Researcher: The target is a PAS domain-containing protein from an unclassified Luteibacter.

Target sequence: MGRPAPASIHPVLDGAWSGTRLDALAALPQAVVLADREGRIVFANAAADAILGRVRRGAGIDDYSSMHGIFTLEGRPFPTTDLPLSRAILRRETTHDVVMKVRRSDGESAWISVSGQPLLDKDGALVGGVVLFEAVTEEPRTVQPARAVSSHSSGTHLRRSRVLSSP

Starting minibinder: SSEEDEEDEEEDDELNGIFLQIFFFIASRALKLLKKAEGDGGRIPRAWRYMRSARILKRALVESERRLRRRRRAR

The two are predicted to dock like this:
């Protein structure tokens, strides 16, 4: 449904824009969820629905974790304000490869890896946030071989700050 | 009114900026996975998914830019 022409910087967030770009987002094989600047989920594509079971459009930050059945590696409910999309909206943080468990209402569970980023307008003001995620079923959390294993690289791995142990 | 035409162009530019950010986010994920898949692992199929997604978005962005230019010339 369209809305009267409102906020000049939320075109994708109010759903009024339909066209090649939105159709492209909808058709991506990559799971995508978008939220507006208040953190309400305003878009999810079919790939995202397939992984989460059903992304709850309209959900606000307080409900991200509970409405989608999201749990930490240790099995506790994932703190909703620490989810990547929450961090993008609340703290303007970009996050990569945050692993969590989704327990869907149909009883099935999946491990997913989520990365998130704020979306800004041309003046740098927050417009919303985006997360990308994928199921991680055959790769055990993609940890790097530990430590500087072959390398001259620093830290050896992607900054996973592994889990529970990093700063 | 003519204000409506200007608002439509401004909104289209904002959408392009937002989609470009999403495009670069997806592309950076693909690159990261390809770097980690140097020894051939299961990461190549994952990276390919991100690459396909980035290409789809880029095509849409190019088409949207072409449409915007046509609208400006028609005015």

Modeller: Every structure and outcome here comes from prediction, not measurement.

Researcher: Before I order the binder replacement Ile26→His, does it hurt binding?

Modeller: No, it is predicted to help. Ile26 rests against the target's Leu132; histidine keeps that contact and also reaches Gln30, so a partly polar ring seems to suit this spot on the first helix. This mutant becomes the current lead.

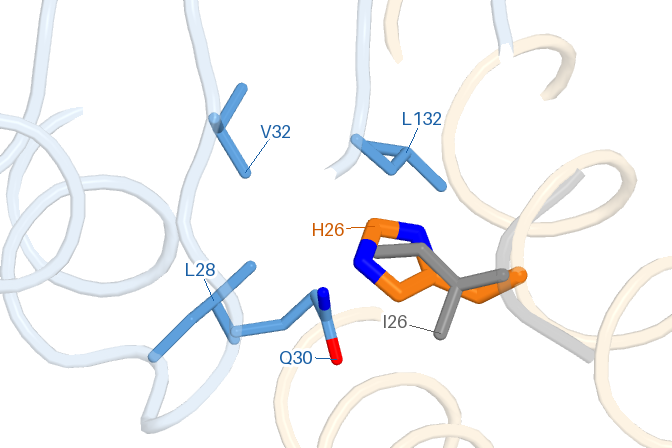
Ile26→His near target Gln30 and Leu132, with the old side chain gray, the new one orange and target residues blue. The close-ups each come from a single predicted structure, whose polar contacts are dashed; the description keeps to bonds found in a majority of the models.

Researcher: How does Arg29→Tyr + Leu33→His stack up against the current lead?

Modeller: Far behind in predicted binding. Arg29 hydrogen-bonds to the target's His96 and Ser115 and forms a salt bridge with Asp97. Tyrosine only leans on Ser115 and Leu132, while His33 grazes Asp97, where leucine had no steady contact. Losing the polar network may matter, but either replacement could be responsible.

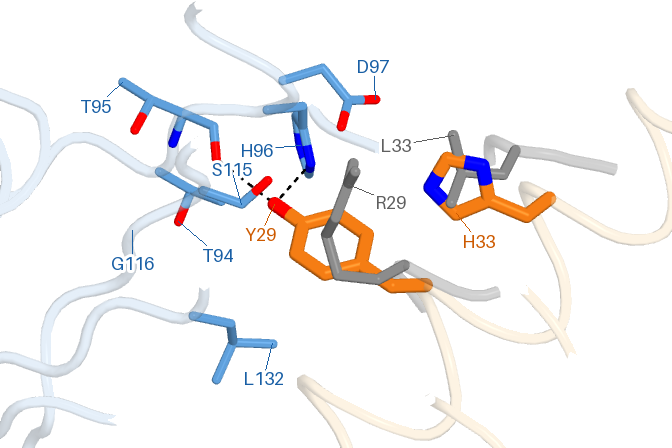
Arg29→Tyr + Leu33→His near target His96, Asp97 and Ser115.

Researcher: Should I expect Ile18→Asn + Gln21→Glu to leave binding intact, or change it?

Modeller: Expect a large change for the worse, with no reliable pose predicted. In the current lead, Ile18 sits against the target's Val12, Trp17, Leu119 and Val127, while Gln21 touches Leu119 and hydrogen-bonds to the Leu120 backbone. Polar asparagine probably suits that greasy patch poorly, though glutamate may share the blame.

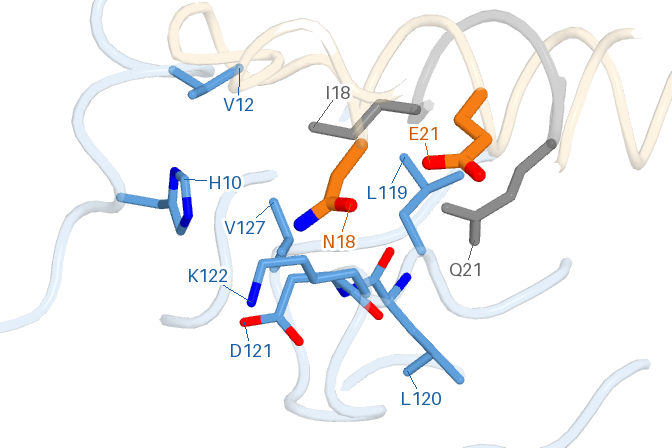
Ile18→Asn + Gln21→Glu, overlaid on the earlier pose, near target Val12, Leu119, Leu120 and Val127.

Researcher: Would Asp12→Asn hurt binding?

Modeller: No, the prediction is essentially neutral. Aspartate forms a salt bridge and a backbone hydrogen bond with the target's Arg21. Asparagine still hydrogen-bonds to it, so the charge appears dispensable. The current lead stays.

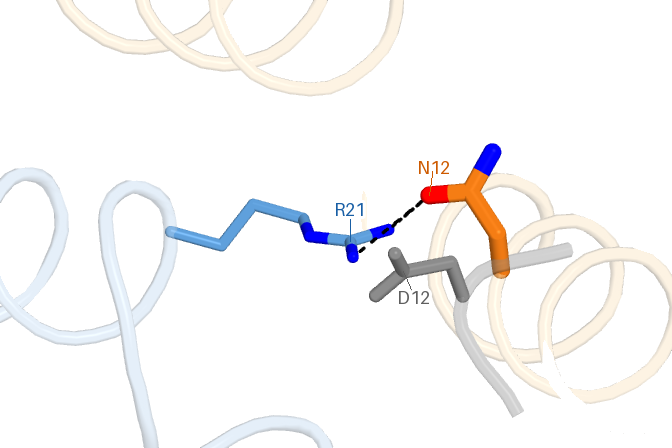
Asp12→Asn beside target Arg21.

Researcher: How does Phe19→Ala compare with the current lead?

Modeller: Roughly level in the model, so it is not kept. Phenylalanine lies against the target's Trp17, Arg21 and Leu25, whereas alanine reaches only Arg21. The ring evidently contributes less than its contacts suggest.

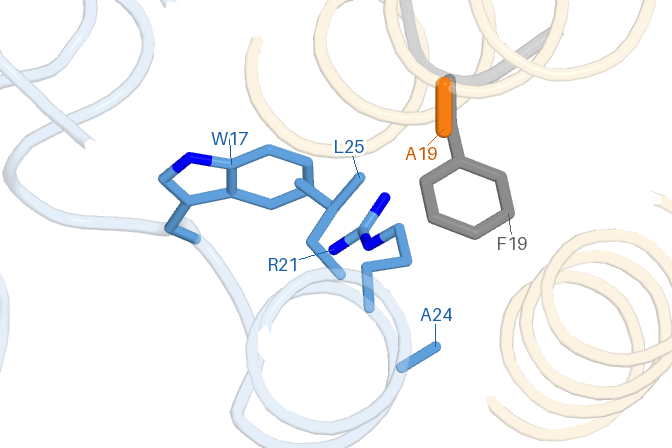
Phe19→Ala near target Trp17, Arg21 and Leu25.

Researcher: Does Phe19→Met + Lys36→Ala change binding?

Modeller: It changes predicted binding for the better, and both replacements enter the current lead. Methionine retains the target's Arg21 and Leu25 but loses Trp17, and the binder's Ser64 gains a hydrogen bond to Arg21. Position 36 has no steady contact either way. Flexible methionine may fit more easily, or alanine may steady the first helix; their effects cannot be separated.

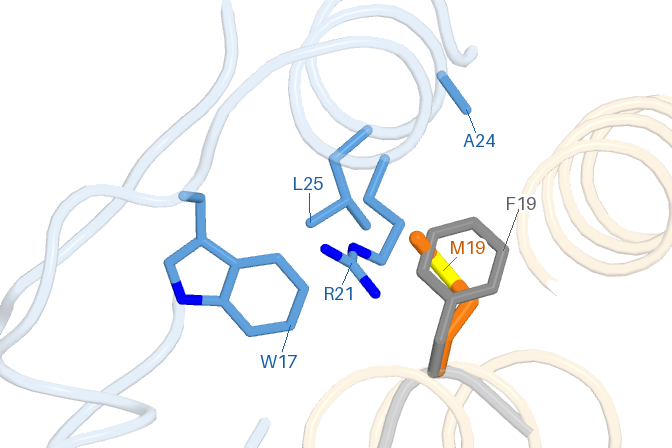
Phe19→Met near target Trp17, Arg21 and Leu25.

Researcher: Before Gln21→Phe + His26→Tyr goes on the order sheet, does it cost any binding?

Modeller: Yes, predicted binding suffers badly, and the mutant cannot be placed with confidence. Phenylalanine cannot make glutamine's side-chain hydrogen bonds, and Gln21 is bonded to the target's Leu120 backbone. Tyrosine might also crowd Gln30 and Leu132, which His26 touches. Without a dependable pose, both ideas are conjecture.

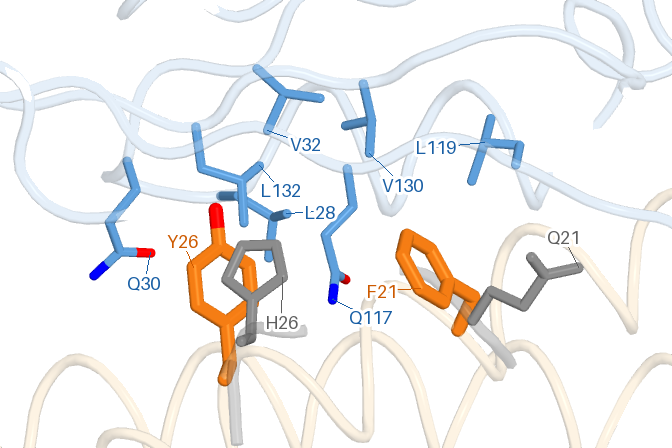
Gln21→Phe + His26→Tyr near target Gln30, Leu119 and Leu132.

Researcher: Where does Ile22→Leu stand against the current lead?

Modeller: About even, by prediction. The side chain trades the target's Leu25 for Val130, one hydrophobic partner for another, which may explain the tie. Isoleucine stays.

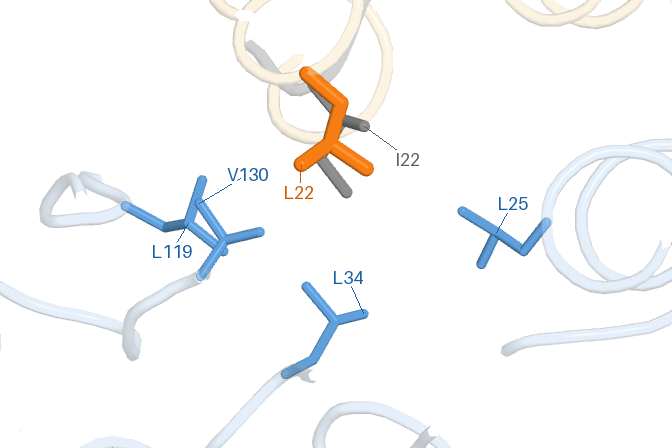
Ile22→Leu near target Leu25 and Val130.

Researcher: Should I expect Tyr50→Asn + Ala60→Tyr to leave binding intact?

Modeller: No, expect it to be much worse. On the second helix, Tyr50 covers the target's Gln30, Leu132 and Glu134 and hydrogen-bonds to Glu134. Asparagine holds none of these, and the binder's Ser53 loses Leu28 and the Gln30 backbone. Ala60 only brushes the target's Thr20 and Ala24; Tyr60 contacts Ala24 and hydrogen-bonds to Arg21. That apparently fails to compensate, and its bulk could itself shift the helix.

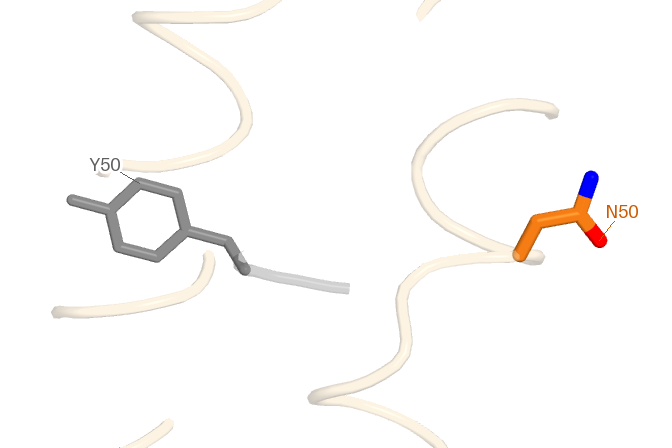
Tyr50→Asn, with the old binder overlaid on the new pose and no target residue near enough to draw.

Researcher: Does Phe25→Leu + Arg29→Val hurt binding?

Modeller: No, it is predicted to be essentially neutral, and is not adopted. Leucine keeps the target's Gly116, Gln117 and Leu132 but gives up Ser115 and Val130. Valine merely touches His96, losing arginine's hydrogen bonds and its salt bridges to Asp97 and Glu134. New hydrogen bonds, from binder Gln21 to target Gln117 and binder Ser28 to target His96, may compensate. So Arg29 is not indispensable.

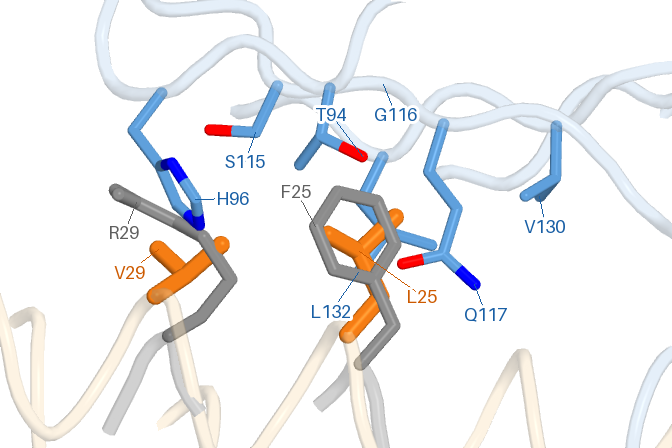
Phe25→Leu + Arg29→Val near target His96, Ser115, Gln117 and Leu132.

Researcher: How does Arg49→Ser + Tyr50→Leu stack up?

Modeller: Behind the current lead in modelled binding. Arg49 lies along the target's Pro29 and Gln30, which short serine scarcely reaches. Leu50 keeps Gln30 but loses Leu132 and Glu134. Shrinking both neighbours probably leaves this patch too thinly covered.

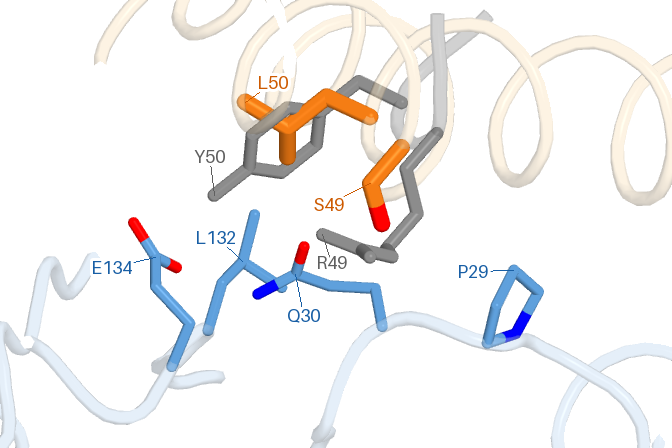
Arg49→Ser + Tyr50→Leu near target Pro29, Gln30, Leu132 and Glu134.

Researcher: Should I expect Glu11→Pro + Gln21→Glu to change binding?

Modeller: Yes, for the worse, according to the prediction. Glu21 keeps glutamine's contacts with the target's Leu119 and Leu120, and position 11 loses only glancing touches on the target's Pro11 and Val12, so contacts explain little. Proline may disturb the first helix, or the new negative charge may sit poorly near the target's Asp121.

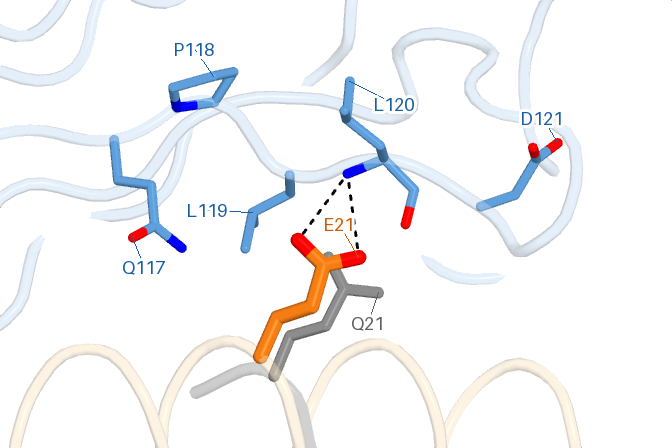
Gln21→Glu near target Leu119, Leu120 and Asp121.

Researcher: If I order Met19→Leu + Tyr50→Leu, do I lose binding?

Modeller: No, the computed effect is about neutral, and the current lead stands. Leu19 keeps the target's Arg21 and Leu25 and adds Trp17. Leu50 again touches only Gln30. Tyrosine's hydrogen bond therefore looks expendable here, with Arg49 present, although Leu19 could be masking a cost.

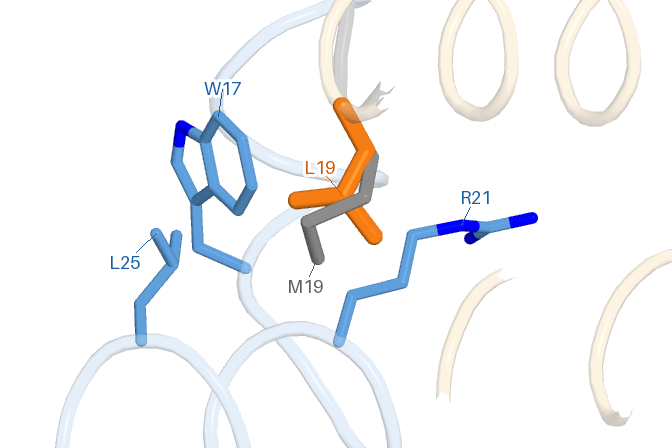
Met19→Leu near target Trp17, Arg21 and Leu25.

Researcher: How does Arg29→Val + Tyr50→Asn compare with the current lead?

Modeller: It is predicted to fall far behind. Val29 hardly meets the target's His96, Ser115 and Leu132, and Asn50 only skims Gln30, Leu132 and Glu134. Both positions thus release Glu134. Valine was tolerated alongside Leu25 in the binder, whereas both Asn50 mutants fare very poorly, which casts suspicion on asparagine without isolating it.

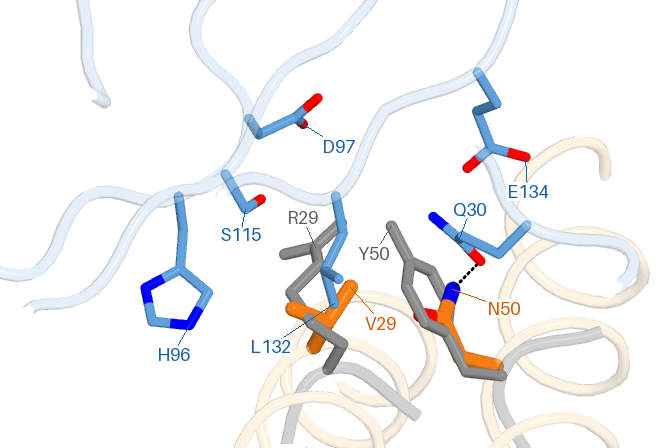
Arg29→Val + Tyr50→Asn near target Gln30, His96, Asp97 and Glu134.

Researcher: Does Glu11→Ile + Arg43→Leu leave binding intact, or change it?

Modeller: It improves predicted binding and becomes the current lead. Glu11 just grazes the target's Pro11 and Val12, and Ile11 has no steady partner. Nor does position 43, on the second helix, before or after. The contacts do not explain the gain.

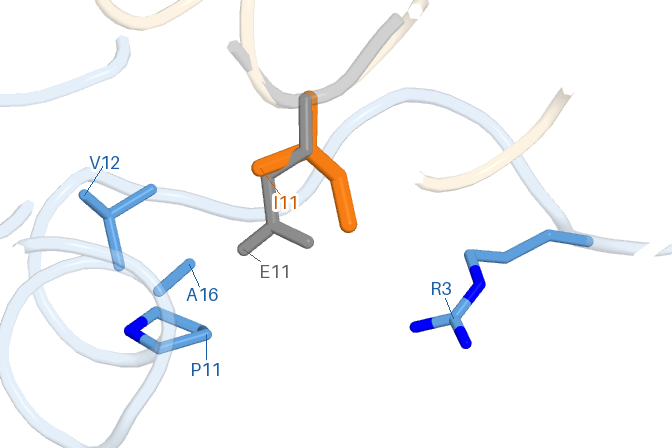
Glu11→Ile near target Pro11 and Val12.

Researcher: Would Asp12→Asn + Gly42→Tyr hurt binding?

Modeller: Yes, modelled binding suffers, so neither is kept. Asn12 swaps the salt bridge to the target's Arg21 for hydrogen bonds, and Tyr42 brushes Val136 where glycine had no steady contact. Asn12 alone was neutral in an earlier design, so tyrosine is the likelier cause, perhaps because the start of the second helix needs glycine's flexibility.

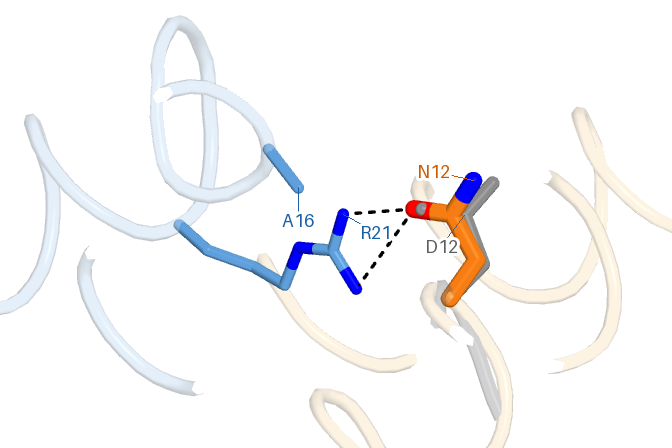
Asp12→Asn near target Ala16 and Arg21.

Researcher: Which design is best overall?

Modeller: The one carrying Glu11→Ile + Phe19→Met + Ile26→His + Lys36→Ala + Arg43→Leu. It has a confident pose and is predicted to bind far better than the starting design.

Final sequence: SSEEDEEDEEIDDELNGIMLQIFFFHASRALKLLKAAEGDGGLIPRAWRYMRSARILKRALVESERRLRRRRRAR

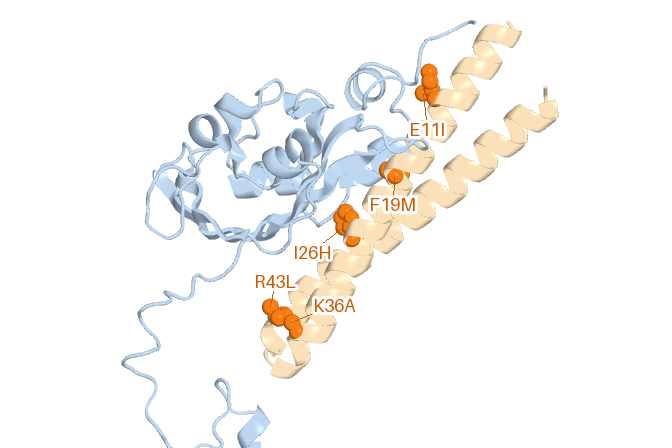
The final complex, with the target pale blue, the binder pale orange and side chains differing from the start as orange spheres.

Researcher: What does this target want from a binder?

Modeller: On the first helix, the predictions favor hydrophobic side chains at Leu15, Ile18, Met19, Ile22 and Phe25, covering the target's Trp17, Leu25, Leu119, Val127 and Leu132. Positions 19, 22 and 25 allow some variation. They also favor neutral, polar Gln21 against the target's Leu120 backbone, histidine at 26 between its Gln30 and Leu132, and aspartate or asparagine at 12 facing its Arg21. Arg29 pairs with the target's Asp97 and Glu134, though valine can serve alongside binder Leu25.

On the second helix, they favor long Arg49 over the target's Pro29 and Gln30, with tyrosine, or possibly leucine, at 50.

The replacements to avoid were all judged in pairs, so individual blame is uncertain. The predictions argue most against asparagine at 18 or 50, glutamate at 21 and new aromatic rings at 21, 26, 29 or 60, and less strongly against proline at 11, tyrosine at 42 and shrinking 49 and 50 together.